# Design review: a minibinder for a halobacterial output domain

The starting design is a 66-residue minibinder that meets its target, a halobacterial output domain-containing protein, mainly through its second and fourth helices. Every structure and binding outcome here is a computed prediction, with nothing measured.

Target sequence: MDEDETADSSAGEGEDPTAIRSLAVSPEDVVDAFVYTRENPGTAVLRVTPPFHGRMRARLHVYRTDDTRATGAVHCAPADFLADELVDSYPTLEEHAGRPEAETESESEIEDERDEPDSDPDRIHEAYTAALEAWRERARESIVESVVLEAGECRTDVDVKRVG

Starting binder: GPPFFLGDKEITEKDMLEIFEKLKNNKKFLKRLKRFGMTPEKMREGLKESYVYRDIFMYIVRRVLR

Predicted starting complex, target first:
Amino acid sequence: MDEDETADSSAGEGEDPTAIRSLAVSPEDVVDAFVYTRENPGTAVLRVTPPFHGRMRARLHVYRTDDTRATGAVHCAPADFLADELVDSYPTLEEHAGRPEAETESESEIEDERDEPDSDPDRIHEAYTAALEAWRERARESIVESVVLEAGECRTDVDVKRVG
Amino acid sequence: GPPFFLGDKEITEKDMLEIFEKLKNNKKFLKRLKRFGMTPEKMREGLKESYVYRDIFMYIVRRVLR
Repeated sequence: MDEDETADSSAGEGEDPTAIRSLAVSPEDVVDAFVYTRENPGTAVLRVTPPFHGRMRARLHVYRTDDTRATGAVHCAPADFLADELVDSYPTLEEHAGRPEAETESESEIEDERDEPDSDPDRIHEAYTAALEAWRERARESIVESVVLEAGECRTDVDVKRVG
Repeated sequence: GPPFFLGDKEITEKDMLEIFEKLKNNKKFLKRLKRFGMTPEKMREGLKESYVYRDIFMYIVRRVLR
């Protein structure tokens, strides 16, 4: 009796993603996938491959051609693992160039001042890089506790577990 | 510095200069350059000499082409 029920939990039916109850993810994989997708034309996701069972690991996967039809894999968008406010606060290079100094130059620039370093690409790039590193650290600390996994027309809440 | 990519295609300095020639009159591209206090000529020269300029350039390109 117990053997039959236990033996069936992962046998033959491993193609159904609604069997998943939790996804283990590396916070660094989530953040790397998110940053890659924002900074590159390609796509990075957290990928889960069959056979599916209650506790699965999703791993960073970068792709050009979606192979989910051929492999049965499920792709989870990295943004789904982050709070909306964190996604919305992703740094831009312009916010370090478009600060009051840049606006001042465009509206009231007076040539009697020396060229100021506030238009210096190196300083702007350094500030952006620092902001991005700070954002990455916050994001790694703020992985959500659950995500909705979409499988065909079904939606399933699954728990998120951190690994690594 | 690390290599640059547009999708899975690695973008070399020569590729960047070719992309620059195609975008140098693009309104969105020019608007973004102005935000950084750059003229097109300043960016073109920076692409040849500076990783920072190449990184800023690719940042702009990805956003102009999307």

On the binder's helix 2, Arg32 forms a salt bridge with target Glu94, Arg35 lies against the same glutamate, and Phe36 rests on target Leu93, Glu94, Ala97 and Ile124. Helix 4 covers target Pro121 and His125 with Val52, Tyr53, Asp55 and Ile56, places Tyr59 near target Leu93 and Tyr128, and reaches target Glu39 with Arg62 and Arg63. In an N-terminal loop, binder Leu6 touches target Pro41 and binder Asp8 pairs with target Arg64. Mutations are always in the binder, and each trial starts from the running best.

## Trial 1: F4Y/R35L

Binder Phe4, which has no consistent target contact, becomes tyrosine. Binder Arg35, which lies against target Glu94 and hydrogen bonds to its backbone, becomes leucine. This binder is predicted to bind more strongly than the starting design, and both mutations are carried forward.

Tyr4 also has no consistent contact. Leu35 rests against target Glu94 and Ala97, and its backbone hydrogen bonds to target Ser119. A compact nonpolar side chain may suit this surface better than a long charged one, although neither mutation is tried alone.

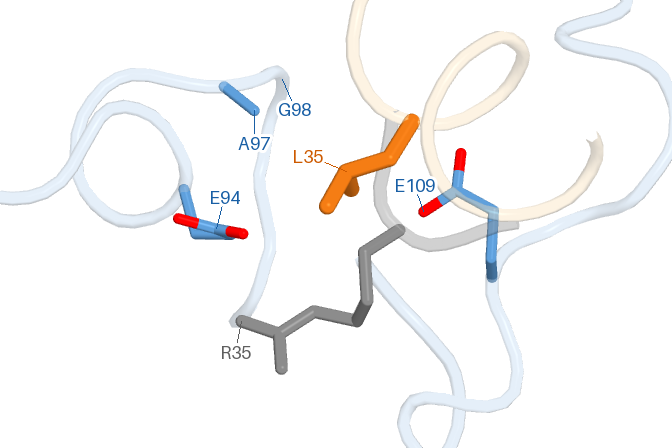
R35L near target Glu94, Ala97, Gly98 and Glu109, with the old side chain gray, the new one orange and target residues blue. Only one of the repeated predictions is pictured each time, with dashes for its possible hydrogen bonds; the text counts only contacts that most of the models share.

## Trial 2: L35V

Binder Leu35, in contact with target Glu94, Ala97 and Ser119, is shortened to valine. Following L35V, predicted binding is reduced, and leucine stays.

Val35 only grazes those residues. Being shorter and branched next to the backbone, it probably cannot reach the surface that leucine covers.

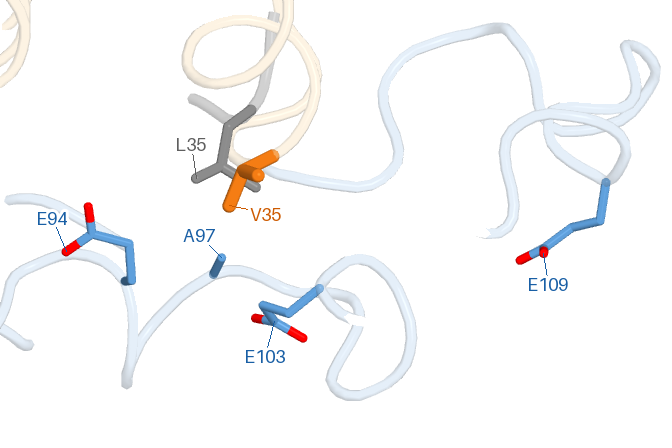
L35V with target Glu94, Ala97, Glu103 and Glu109.

## Trial 3: L35Y

The same leucine, lying across target Glu94 and Ala97, becomes tyrosine. The computed affinity conferred by L35Y trails that of the running best by a wide margin, so the mutation is dropped.

Tyr35 retains target Glu94 but loses Ala97 and the backbone hydrogen bond to Ser119. The ring may be too bulky to let helix 2 settle closely. Taken with valine, this suggests a preference for leucine's size and shape.

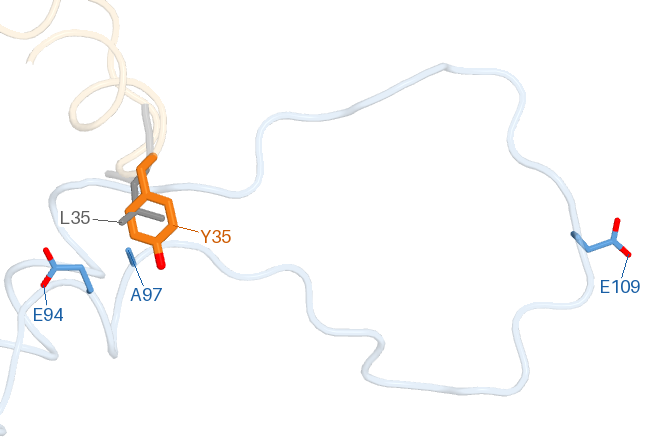
L35Y with target Glu94, Ala97 and Glu109.

## Trial 4: Y59M

Binder Tyr59 becomes methionine. The tyrosine sits against target Leu93, Glu94 and Tyr128, hydrogen bonding to Glu94 and the Leu93 backbone. In the prediction, the Y59M change seems to hurt badly, and Tyr59 is retained.

The variant cannot be placed reliably on the target. Methionine is hydrophobic but offers neither a flat ring nor a hydroxyl, and this mixed polar and nonpolar site probably uses both.

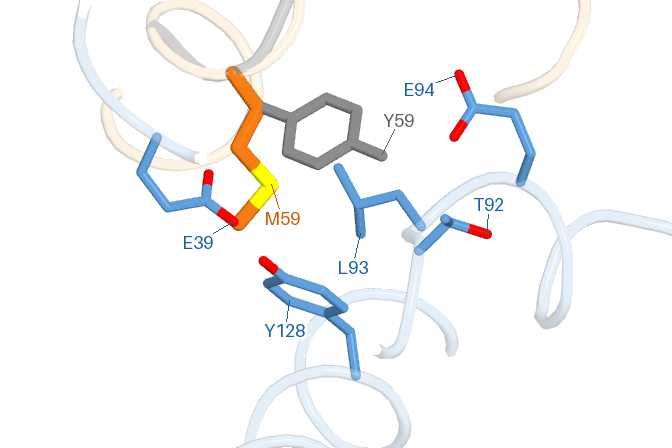
Y59M overlaid on the earlier design's pose, with target Glu39, Thr92, Leu93, Glu94 and Tyr128.

## Trial 5: L6N

Binder Leu6, a loop residue with no lasting target contact in the running best, becomes asparagine. The modelled complex bearing L6N is likely tighter, and this design becomes the running best.

Asn6 makes no lasting contact either. Elsewhere, binder Phe36 gains contact with target Ile124, and binder Arg63 meets target Tyr90 while approaching the like-charged target Arg38. Asparagine may favor a different loop conformation, but the contacts offer no direct explanation.

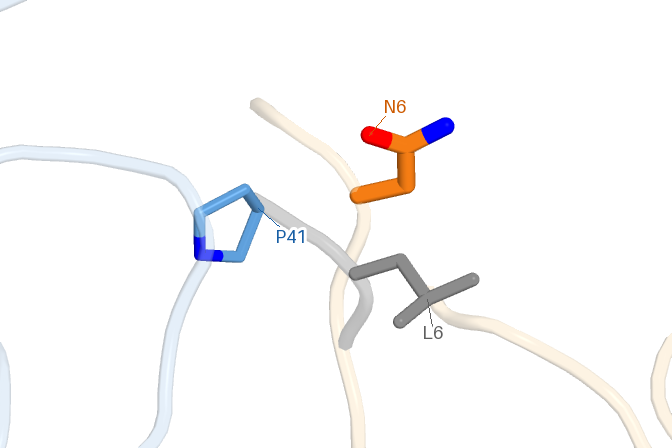
L6N with target Pro41.

## Trial 6: D55P

Binder Asp55, in helix 4, touches and hydrogen bonds to target His125. It is replaced by proline. Predicted affinity after D55P is sharply reduced, and aspartate stays.

No dependable binding arrangement emerges. Proline removes the carboxylate and lacks the backbone NH that a helix normally uses, so it may both break the link to the histidine and distort helix 4.

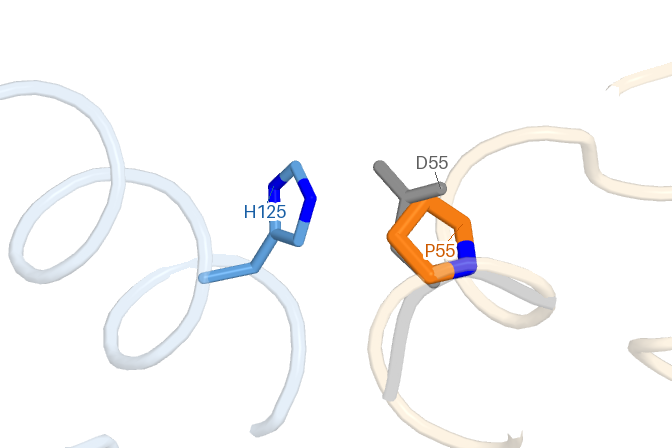
D55P overlaid on the earlier design's pose, with target His125.

## Trial 7: D55E

Binder Asp55, the partner of target His125, now becomes glutamate. This binder is predicted to bind far more weakly than the running best and is set aside.

Glu55 still touches and hydrogen bonds to the histidine. Farther along the helix, binder Arg63 loses target Tyr90 and its hydrogen bond to the Pro91 backbone, and moves away from target Arg38. The extra methylene may shift how the helix sits, though the contacts do not clearly account for so large a drop.

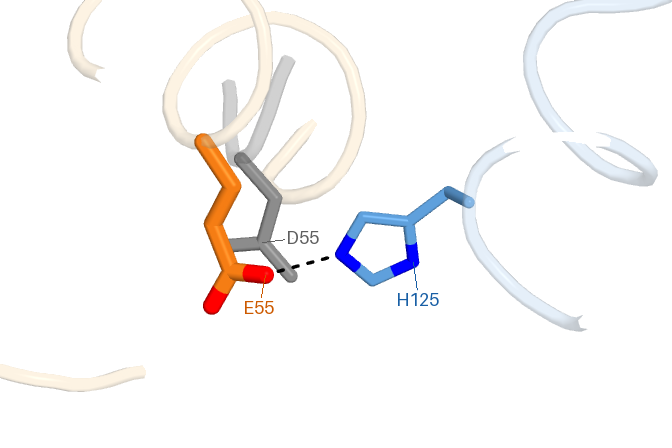
D55E with target His125.

## Trial 8: R63A/R66K

Binder Arg63 becomes alanine, and binder Arg66, currently without a regular contact, becomes lysine. Arg63 forms a salt bridge with target Glu39, touches Tyr90, hydrogen bonds to Tyr128 and the Pro91 backbone, and lies near Arg38. Following R63A/R66K, computed binding is greatly reduced, and neither mutation is kept.

Neither new residue engages the target consistently, and binder Tyr59 loses target Tyr128. New contacts from binder Ile11 to target Pro41 and from binder Arg62 to target Arg38 do not compensate. Losing Arg63's polar network is the likelier cause, but this trial cannot separate the mutations.

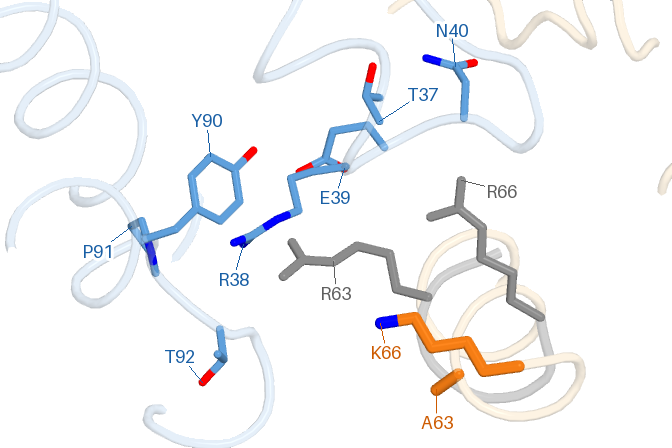
R63A/R66K with target Thr37, Arg38, Glu39, Asn40, Tyr90, Pro91 and Thr92.

## Trial 9: R62V

Binder Arg62, which hydrogen bonds to target Asn40 and touches Pro41, becomes valine. The predicted affinity conferred by R62V exceeds that of the running best, and the mutation is carried forward.

Val62 nestles against both target residues. Binder Ile11 also reaches target Pro41, and binder Asp8 regains its salt bridge with target Arg64. A small nonpolar side chain plausibly suits the proline ring and leaves room for the binder's loop to approach. Binder Arg63 moves away from target Arg38's like charge and loses target Tyr90 and Pro91. The same changes accompanied D55E, so they alone are unlikely to explain either result.

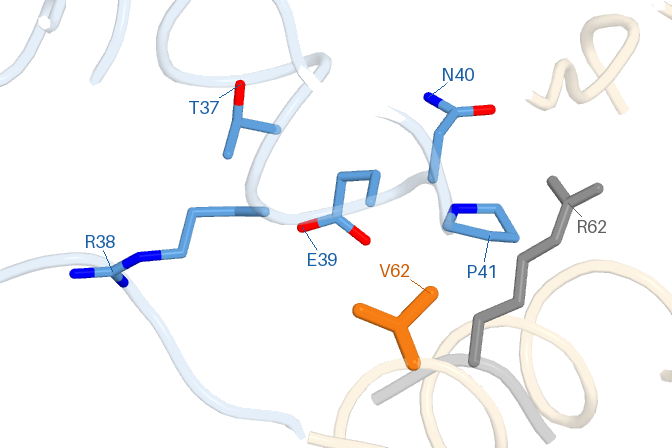
R62V with target Thr37, Arg38, Glu39, Asn40 and Pro41.

## Trial 10: K9G

Binder Lys9, a loop residue that only brushes target Arg64, becomes glycine. The K9G change seems to do little or nothing to predicted binding, and the running best stands.

Gly9 is just as marginal a neighbor of the arginine, suggesting that the lysine side chain contributes little.

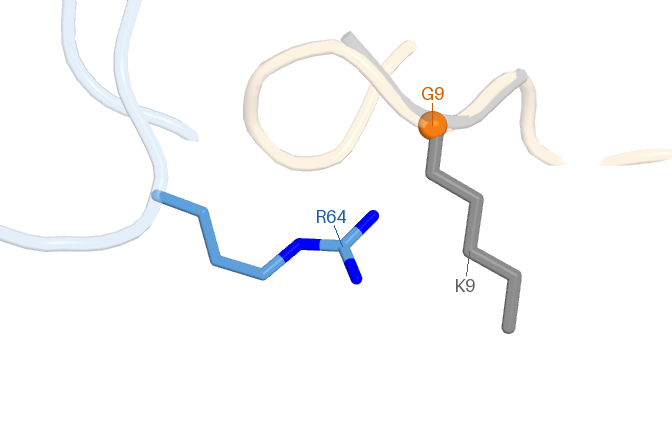
K9G with target Arg64.

## Trial 11: L35T/Y51E

Binder Leu35, which contacts target Glu94, Ala97 and Ser119, becomes threonine. Binder Tyr51, which rests on target His125, becomes glutamate. The modelled complex bearing L35T/Y51E is likely much looser than with the running best, and the pair is discarded.

The binder's placement becomes uncertain. Threonine shares valine's short, branched shape and adds polarity, while glutamate removes a ring from the histidine and adds negative charge against an acidic target. Either or both could be responsible.

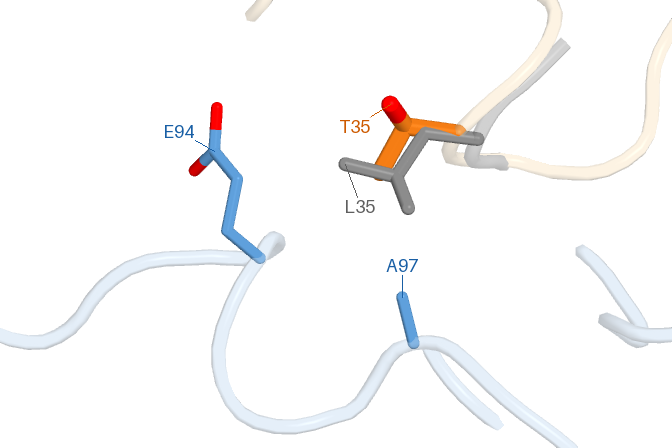
L35T overlaid on the earlier design's pose, with target Glu94 and Ala97.

## Trial 12: K9Q

Binder Lys9, loosely adjacent to target Arg64, becomes glutamine. Expected affinity after K9Q is essentially unchanged, so lysine remains.

Gln9 makes only glancing contact with the arginine. As with glycine, removing the positive charge brings no evident benefit, probably because any repulsion is already weak.

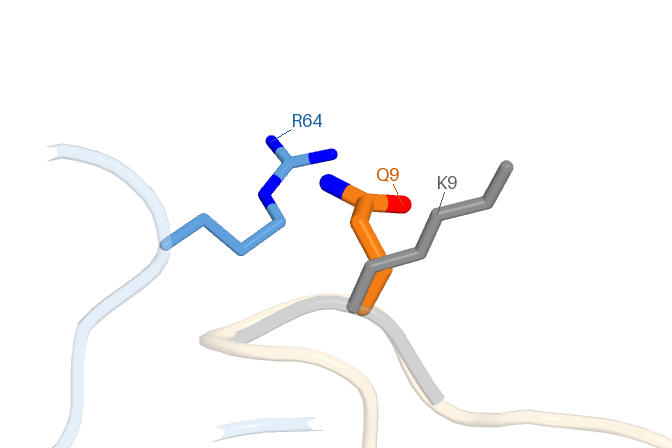
K9Q with target Arg64.

## Trial 13: K9E

The charge of binder Lys9, at the fringe of target Arg64, is reversed with glutamate. This binder is predicted to bind about as strongly as the running best, which stays in place.

Glu9 forms a salt bridge with target Arg64, but binder Asp8 loses its own. The arginine appears simply to trade partners, which would explain why a new interaction brings no net gain.

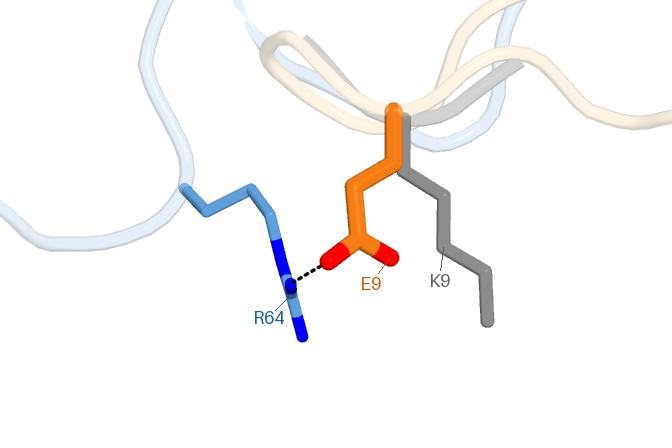
K9E with target Arg64.

## Trial 14: F36I

Binder Phe36, which lies against target Leu93, Glu94 and Ile124, becomes isoleucine. Following F36I, predicted binding falls steeply, and phenylalanine is kept.

Ile36 reaches only target Leu93. Binder Leu35 loses target Ala97 and Ser119, and binder Asp8 loses its salt bridge to target Arg64. The broad ring probably spans a patch that isoleucine cannot, positioning its neighbor as it does so.

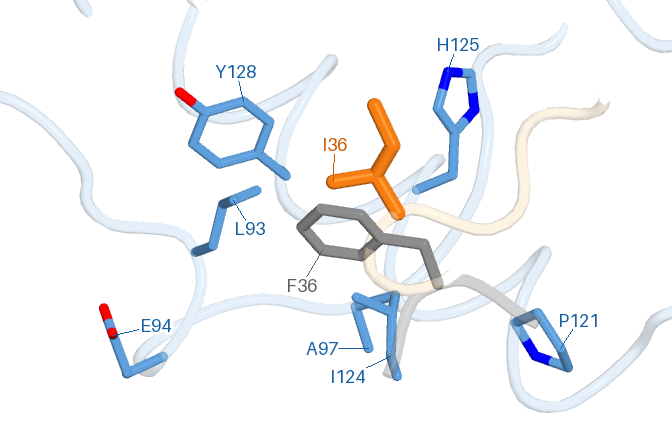
F36I with target Leu93, Glu94, Ala97, Pro121, Ile124, His125 and Tyr128.

## Trial 15: F36D

Binder Phe36, on that same patch around target Leu93 and Ile124, becomes aspartate. The computed affinity conferred by F36D is far below that of the running best, and the mutation is dropped.

No convincing complex is obtained. Besides removing the ring, aspartate would put a negative charge against hydrophobic side chains and next to target Glu94.

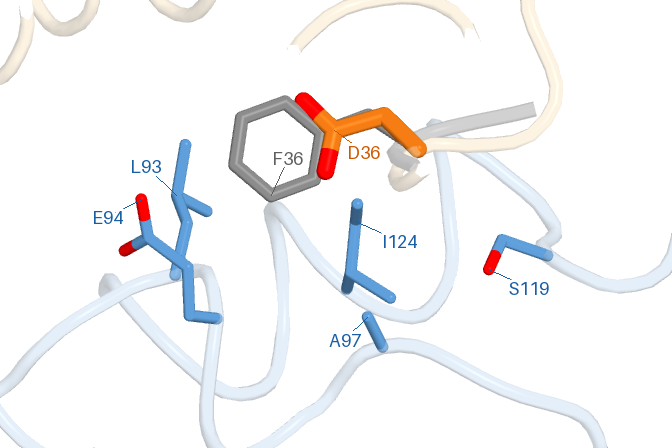
F36D overlaid on the earlier design's pose, with target Leu93, Glu94, Ala97, Ser119 and Ile124.

## Trial 16: R63A

Binder Arg63 now pairs with target Glu39 and hydrogen bonds to the target Arg38 backbone. It becomes alanine, this time alone. The R63A change seems to hurt predicted binding severely, and arginine stays.

The variant finds no well-defined position on the target. Alanine can supply neither interaction, which supports the inference that losing Arg63 also drove the result of trial 8.

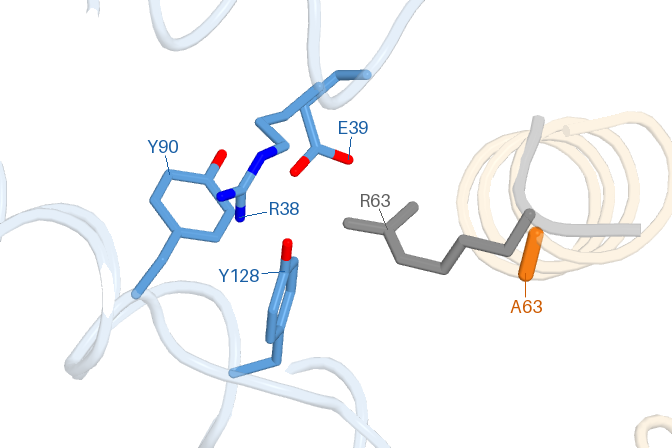
R63A overlaid on the earlier design's pose, with target Arg38, Glu39, Tyr90 and Tyr128.

## Trial 17: D55E/R63Y

Binder Asp55, hydrogen bonded to target His125, becomes glutamate, and binder Arg63, bound to target Glu39 and the Arg38 backbone, becomes tyrosine. The modelled complex bearing D55E/R63Y is likely far looser, and neither mutation is adopted.

The binding arrangement is unresolved. Tyrosine cannot replace a salt bridge, but D55E was already damaging alone, so the tyrosine's share is unknown.

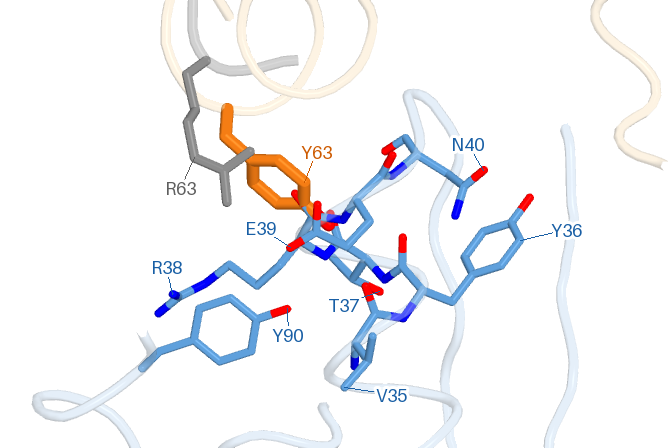
R63Y overlaid on the earlier design's pose, with target Val35, Tyr36, Thr37, Arg38, Glu39, Asn40 and Tyr90.

## Trial 18: F36G

Binder Phe36, covering target Leu93, Glu94 and Ile124, becomes glycine. Predicted affinity after F36G is greatly reduced, and the running best is unchanged.

The binder again cannot be placed with confidence. Glycine would leave the patch uncovered and may loosen helix 2. All three replacements tried here lack the ring, making its loss the simplest shared explanation.

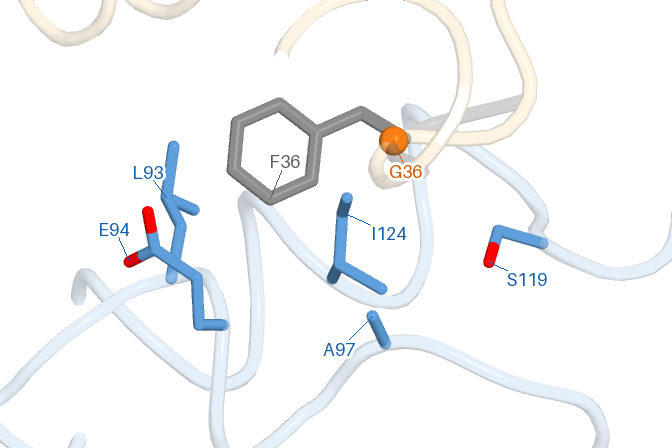
F36G overlaid on the earlier design's pose, with target Leu93, Glu94, Ala97, Ser119 and Ile124.

## The final design

The best design overall is that of trial 9, carrying F4Y/L6N/R35L/R62V. It is predicted to bind far better than the start, with a confidently modelled interface.

Final binder: GPPYFNGDKEITEKDMLEIFEKLKNNKKFLKRLKLFGMTPEKMREGLKESYVYRDIFMYIVVRVLR

In the final model, the binder's N-terminal loop also lies along the target. Binder Tyr4 touches target Glu39, binder Asn6 touches target Pro41, and the backbones of binder Phe5 and Gly7 hydrogen bond to target Tyr36. Neither Tyr4 nor Asn6 had a consistent contact when introduced.

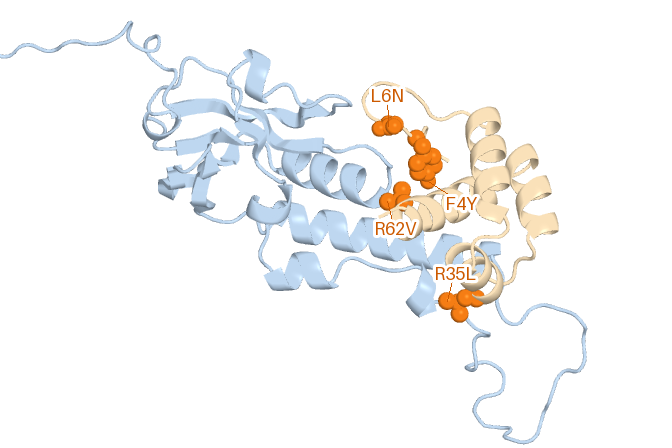
The whole final complex, with the target pale blue, the binder pale orange and side chains that differ from the start as orange spheres.

## What this target wants from a binder

The predictions favor close nonpolar coverage of the target surface around Leu93, Glu94, Ala97 and Ile124. Binder position 36 does best with phenylalanine's ring, position 35 with leucine rather than valine or tyrosine, and position 59 with a tyrosine that can both pack and hydrogen bond.

On the polar side, they favor a short aspartate at binder position 55 for target His125 and an arginine at 63 for target Glu39. Next door, at binder position 62, a small hydrophobic residue suits target Asn40 and Pro41 better than arginine. Binder position 6 prefers asparagine to leucine for unclear reasons, while position 9 tolerates every replacement tried.

The predictions argue against shrinking or charging binder position 36, putting proline or glutamate at 55, and removing the side chains of Tyr59 or Arg63. They also give no advantage to another acidic partner for target Arg64 when it merely displaces binder Asp8.